Q: The target is an anti-sigma factor antagonist from Geminocystaceae.

Target sequence: MLSKVKVIRPDGMLDANKAVVFRQQIKDLVSEGINLILIDLKKVNFMDSSGLGALVLALKMVREKGGRLFLMSLNDQVKMLFELTNTGHLFEIINDKSELEEKLKS

Starting binder sequence: MSLKEIFEKKDAKEVAEYIEKEYNSEKAKAFIRLFLAAMNEEKELLEKKGTGEEEAEEELRELRLDWYDIFILIFEN

A: Every structure and binding outcome discussed here is a computational prediction, and none comes from an assay.

Q: Trial 1 changes the binder's L to F at position 45 in helix 3, and D to E at 66 and L to R at 73 in helix 4. The old residues touch the target's N17, L57 and V56, respectively. What is the prediction for complex formation?

A: It is predicted to be disfavoured, so the starting design stays. The variant has no reliable placement on the target, and no single replacement can be blamed.

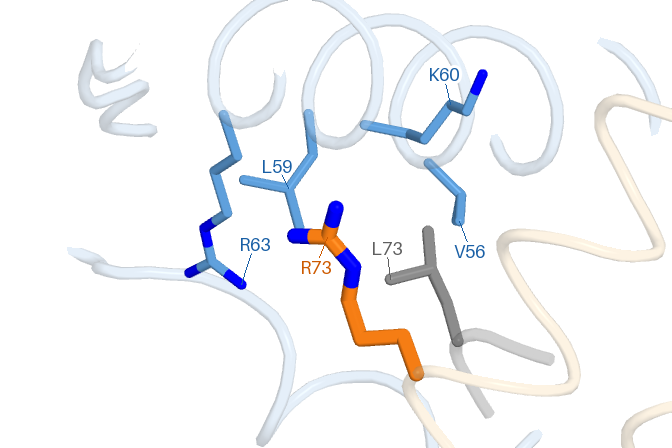
L to R at binder position 73, with the old side chain gray, the new one orange, and target residues V56, L59, K60 and R63 blue. Each close-up shows one of several predicted models, with close polar atoms joined by dashes; the text goes by what most predictions agree on, which may be fewer bonds.

Q: Trial 2 makes three replacements in helix 4: D to Q at position 69, I to L at 70 and I to H at 74. D69 forms a salt bridge with target K60, I70 rests on target G53, V56 and L57, and I74 meets target T87. Does this variant bind more tightly?

A: No, predicted binding is weaker, and the new contacts are uncertain. Losing a charge pair or disturbing the hydrophobic face could contribute, but these effects are not separated.

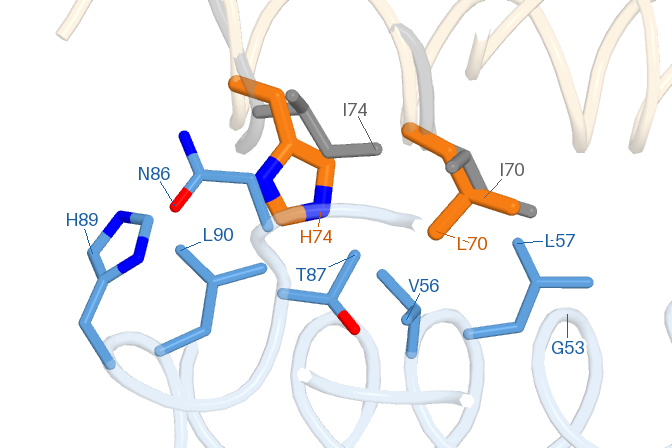
I to L at position 70 and I to H at 74, overlaid on the earlier complex, with target G53, V56, L57, N86, T87, H89 and L90.

Q: Trial 3 is K to L at position 27 in helix 3, where the lysine only grazes target N86. Good or bad for binding?

A: Bad, by prediction. The modelled complex is unreliable, and so faint an original contact does not explain the loss.

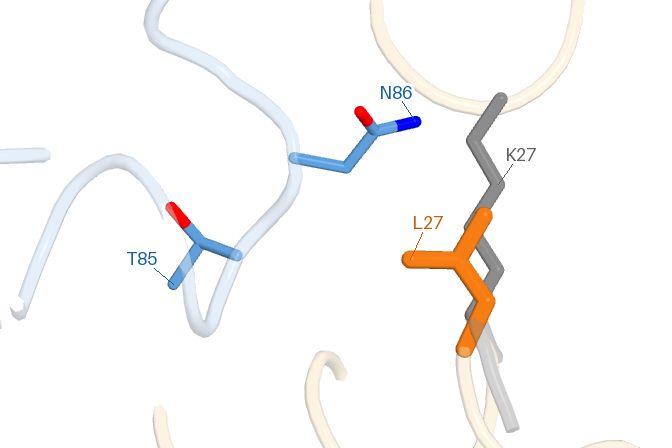
K to L at position 27, with target T85 and N86.

Q: Trial 4 is A to L at position 37 in helix 3. The alanine just reaches target S49. How should complex formation respond?

A: It is predicted to be less favourable, with no clear bound arrangement. There may be too little room for leucine here.

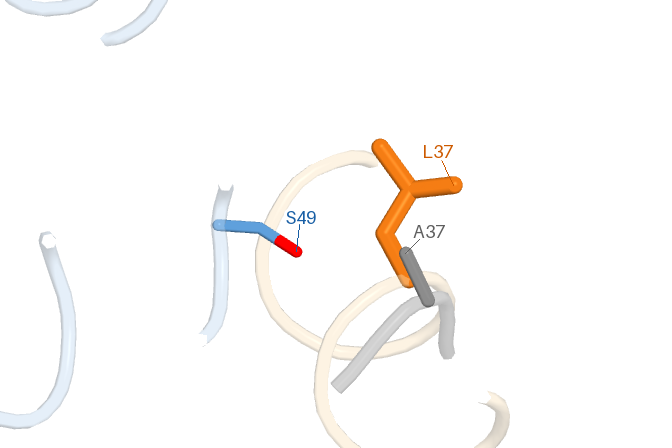
A to L at position 37, with target S49.

Q: Trial 5 combines A to H at position 37, L to N at 45 and L to E at 73. A37 brushes target S49, while the leucines touch target N17 and V56, respectively. Is binding tighter?

A: No, it is expected to be weaker, and the binder cannot be placed with confidence. Making two leucines polar may remove useful hydrophobic surface, though the bulkier histidine could also matter.

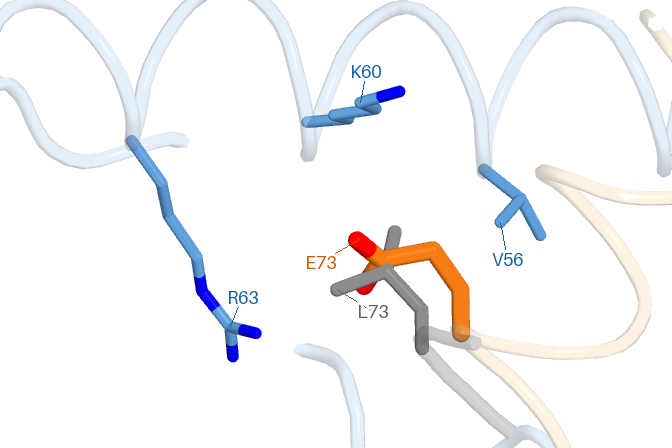
L to E at position 73, with target V56, K60 and R63.

Q: Trial 6 is L to I at position 45 alone, changing the side chain that lies against target N17. Good or bad?

A: The prediction is bad, so the starting design is still the best so far. No dependable contacts emerge. Isoleucine matches leucine in size but branches nearer the backbone, which suggests that shape or helix preference matters here as well as hydrophobicity.

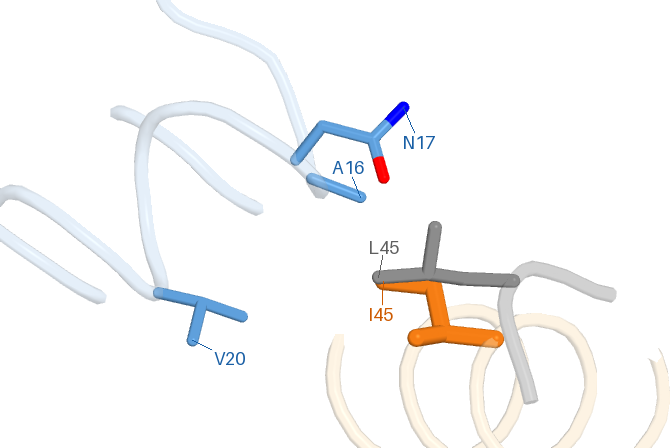
L to I at position 45, with target A16, N17 and V20.

Q: Trial 7 is L to M at position 34 in helix 3, where leucine sits against target S49, L52 and T85. What happens to complex formation?

A: It is predicted to be favoured, and M34 is carried forward. Methionine touches the same three residues, and its flexible, unbranched chain may fit them more easily. Binder E41 also gains contact with target A16, including a hydrogen bond to its backbone, though it comes near the like-charged target D15. Binder A38 loses its contact with target S49.

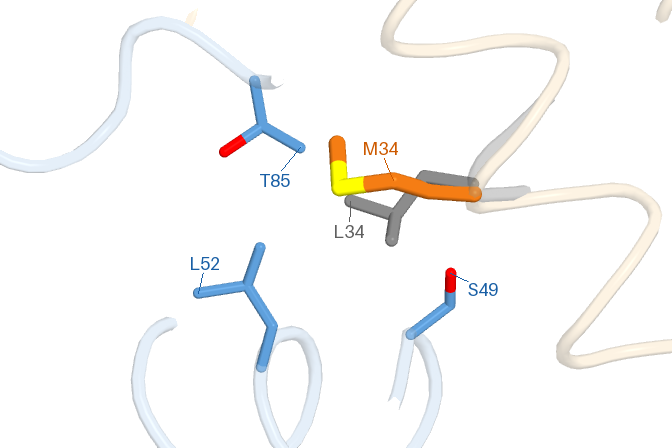
L to M at position 34, with target S49, L52 and T85.

Q: Trial 8 is L to D at position 45, the leucine touching target N17. Does it bind more tightly than the best design so far, which now has M34?

A: No, computed binding is far weaker, with no trustworthy placement. Aspartate is short, charged and poor at supporting helices, so it probably cannot supply the fit that leucine does.

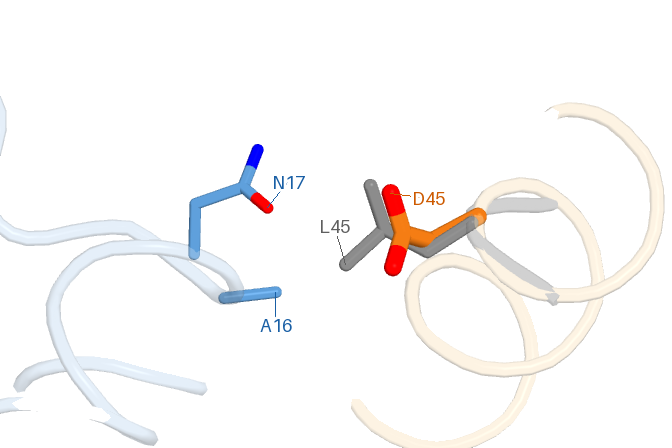
L to D at position 45, overlaid on the earlier complex, with target A16 and N17.

Q: Trial 9 combines E to F at position 42 in helix 3, L to D at 45 and I to V at 70. E42 has no consistent partner, L45 touches target N17, and I70 covers target G53, V56 and L57. Good or bad?

A: Very bad, as predicted, and the contacts are unresolved. D45 causes a large loss alone and could account for this one, obscuring what the other replacements do.

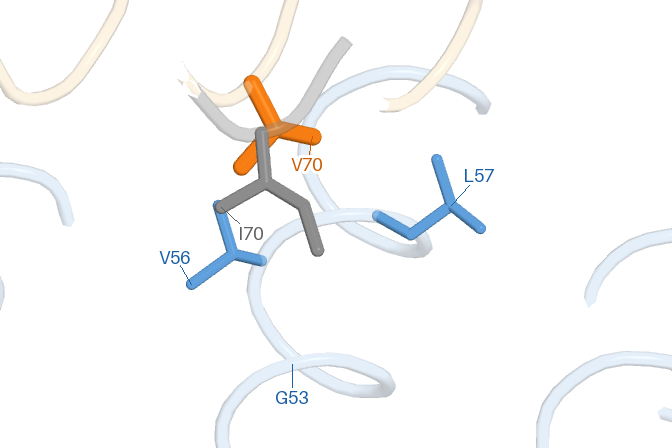
I to V at position 70, with target G53, V56 and L57.

Q: Trial 10 is A to K at position 30 in helix 3, where alanine lightly brushes target L84 and T85. What is expected for complex formation?

A: It is predicted to be disfavoured. Lysine lies against target L84 and hydrogen bonds to its backbone, while binder E41 is no longer near target D15. These changes look helpful, so the contacts do not explain the result.

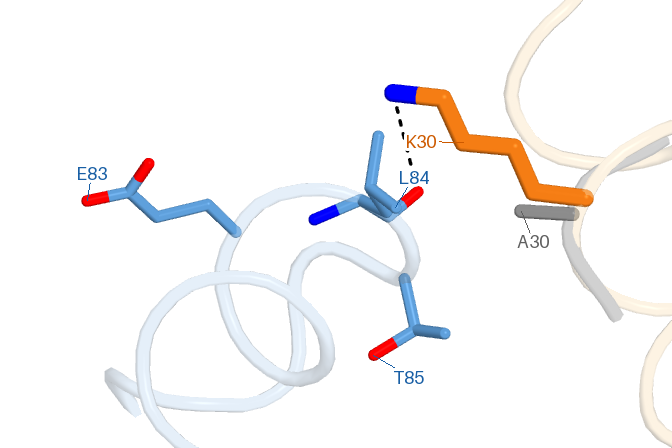
A to K at position 30, with target E83, L84 and T85.

Q: Trial 11 is I to V at position 70 by itself. The isoleucine spans target G53, V56 and L57. Does valine give tighter binding?

A: No, modelled binding is weaker. Valine keeps target V56 and L57 but loses G53. Binder A30 and L73 gain contacts with target T85 and K60, respectively, while binder E41 loses its hydrogen bond to target A16. Glycine leaves a hollow on a helix surface, and isoleucine's extra carbon probably helps fill it.

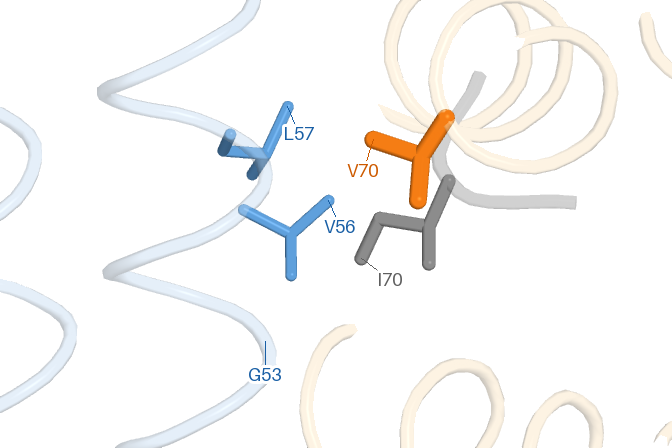
I to V at position 70, with target G53, V56 and L57.

Q: Trial 12 is L to F at position 73, where leucine touches target V56. Good or bad?

A: Very good, by prediction, and F73 joins M34 in the best design so far. The ring keeps target V56 and reaches L59 and K60, plausibly covering more nonpolar surface, including the lysine's hydrocarbon stem. Helix 3 contacts also adjust: binder A30, A38 and E41 settle against target T85, S49 and D48, respectively. Binder M34 leaves target S49, and E41 loses its hydrogen bond to target A16.

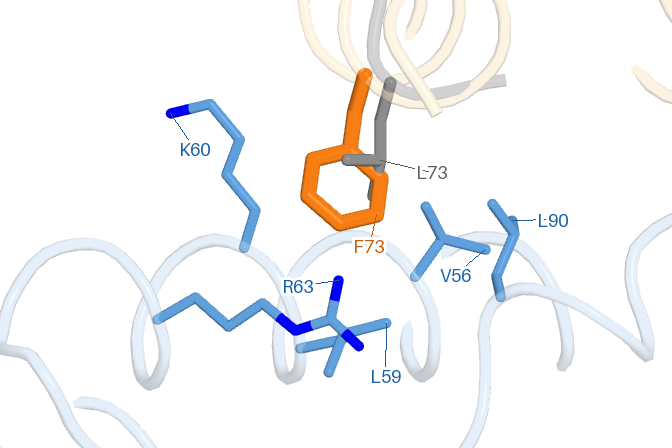
L to F at position 73, with target V56, L59, K60, R63 and L90.

Q: Trial 13 is E to K at position 41 in helix 3. The glutamate lies against the similarly charged target D48 and hydrogen bonds to the side chain and backbone of target S50. How does complex formation fare?

A: It is predicted to be essentially unaffected, so E41 stays. Lysine only skims target A16, D48 and S50, and binder M34 regains target S49. Relief of charge repulsion may roughly cancel the lost hydrogen bonds.

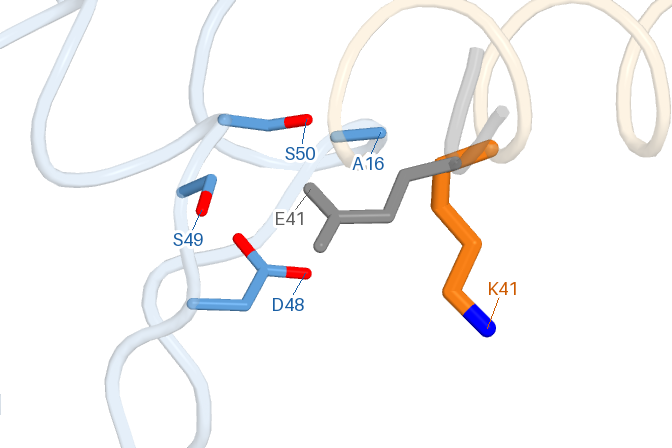
E to K at position 41, with target A16, D48, S49 and S50.

Q: Trial 14 combines E to Y at position 42, L to D at 45 and I to V at 70. E42 now grazes target A16, L45 touches target A16 and N17, and I70 covers target G53, V56 and L57. Is binding tighter?

A: No, it is predicted to be far weaker. Y42 only brushes target A16 and V20, D45 scarcely reaches target N17, and V70 loses target G53, although binder F73 adds target L90. D45 and V70 each hurt alone in earlier trials, making them the likely causes.

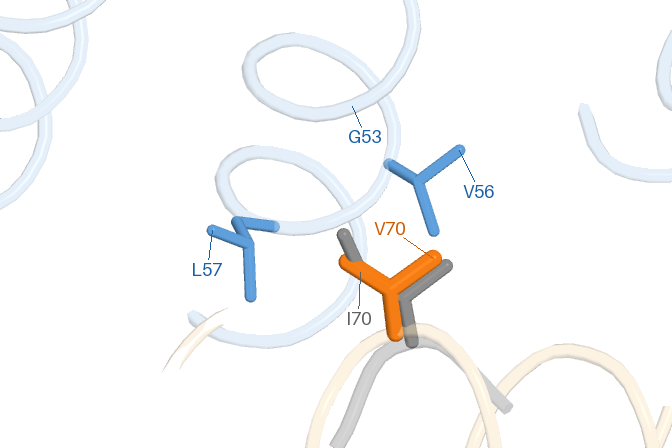
I to V at position 70, with target G53, V56 and L57.

Q: Trial 15 is I to F at position 70, again the residue over target G53, V56 and L57. Good or bad?

A: Very bad in the prediction, with no credible bound arrangement. The ring is probably too bulky where the helices approach closely. Together with the valine result, this suggests a narrow tolerance for size.

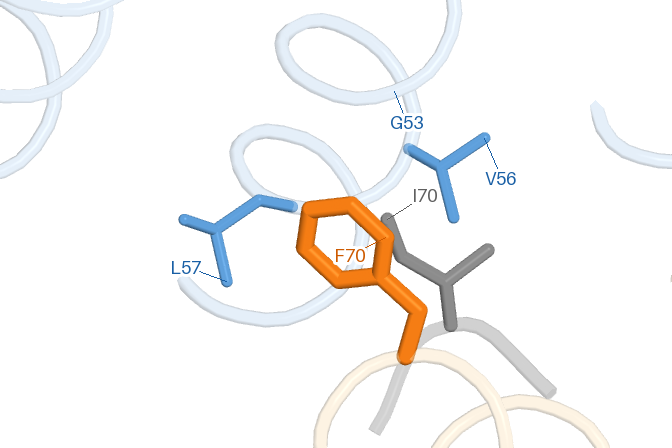
I to F at position 70, with target G53, V56 and L57.

Q: Trial 16 is F to W at position 73, whose ring rests on target V56, L59 and K60. What is the outlook for complex formation?

A: It is predicted to be disfavoured. Tryptophan keeps target L59 and K60 and adds R63 and L90, but loses V56. The binder shifts, bringing its K27 onto target N86 and drawing its A38 and E41 off target S49 and D48. The larger ring may fit only by displacing other parts of the interface.

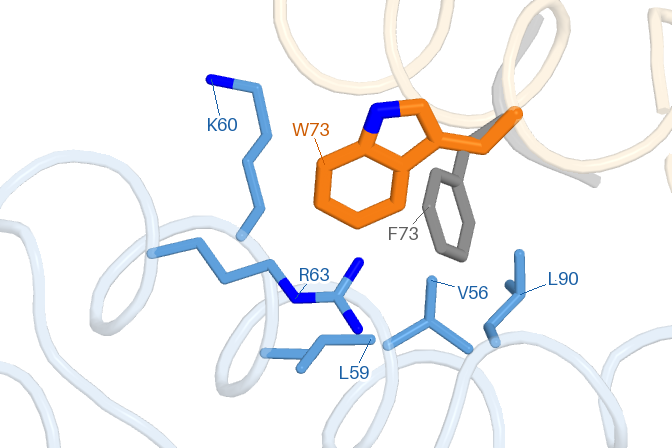
F to W at position 73, with the earlier binder overlaid on the new complex and target V56, L59, K60, R63 and L90 drawn.

Q: Trial 17 combines A to K at position 30, E to F at 42 and L to V at 63 in helix 4. A30 touches target T85, E42 grazes target A16, and L63 has no lasting target contact. Does this bind more tightly?

A: Yes, predicted binding is tighter, and all three are carried forward. K30 keeps target T85, F42 lies against target A16 and S50, and V63 still has no regular partner. Binder D66 gains contact with target R23. The new ring is a plausible contributor, especially as K30 alone hurts an earlier design, but no variant isolates it.

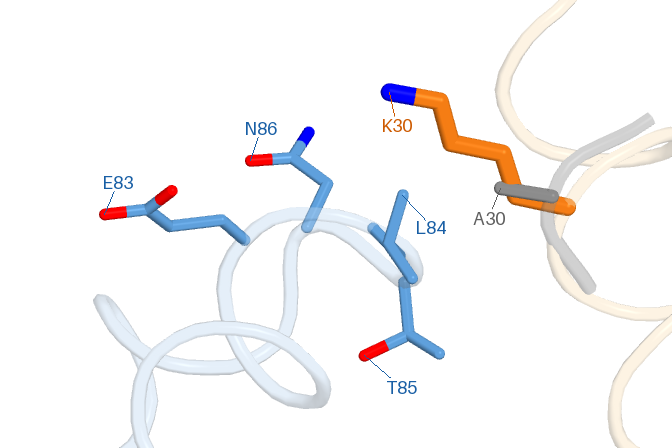
A to K at position 30, with target E83, L84, T85 and N86.

Q: Trial 18 combines K to E at position 13 in helix 2, K to A at 30 and D to E at 66. K13 has no stable target contact, K30 touches target T85, and D66 meets target L57 and forms a salt bridge with target R23. Good or bad?

A: Bad, as computed, so none is kept. E13 remains without a partner and E66 preserves the aspartate's contacts. A30 hardly reaches target T85, and binder M34 loses a contact with target T87. Looser packing there may matter, but the replacements cannot be judged separately.

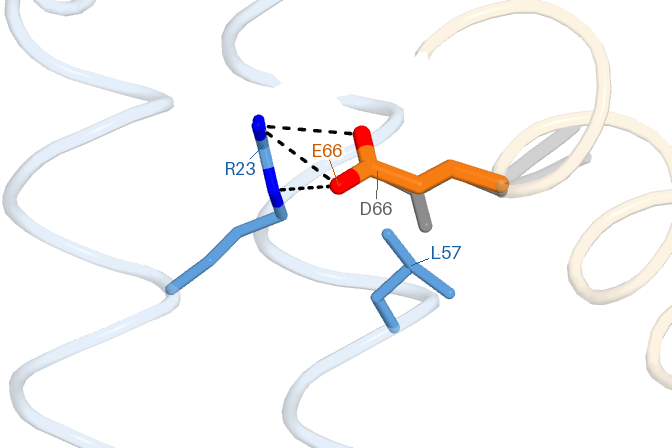
D to E at position 66, with target R23 and L57.

Q: Which design is best overall?

A: The one from trial 17, predicted to bind far better than the start and with a confidently modelled interface. It carries A to K at position 30, L to M at 34, E to F at 42, L to V at 63 and L to F at 73.

Final binder sequence: MSLKEIFEKKDAKEVAEYIEKEYNSEKAKKFIRMFLAAMNEFKELLEKKGTGEEEAEEELREVRLDWYDIFIFIFEN

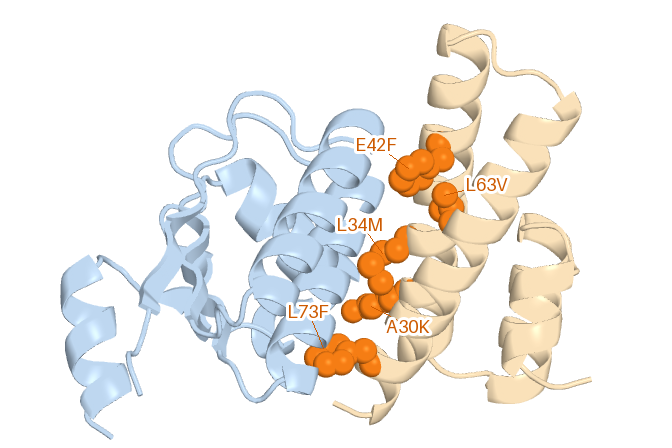
The whole final complex, with the target pale blue, the binder pale orange and side chains that differ from the start as orange spheres.

Q: What does this target want from a binder?

A: The predictions favour closely fitted hydrophobic side chains on two helices. On binder helix 4, that means isoleucine at 70 over target G53, V56 and L57, and phenylalanine at 73 against target V56, L59, K60 and R63. Binder W67 also covers target G53, while the acidic D66 and D69 meet target R23 and K60, though none of these three is varied alone.

On binder helix 3, they favour methionine at 34 against target L52, T85 and T87, leucine at 45 against target A16 and N17, and keeping K27 and the small A37. Binder K30, F42 and V63 are supported only as a group, and position 41 accepts glutamate or lysine.

Above all, the predictions argue against aspartate at 45 and phenylalanine at 70. Even the conservative choices of isoleucine at 45, valine at 70 and tryptophan at 73 weaken predicted binding, so each side chain appears to need a matching shape as well as hydrophobic character.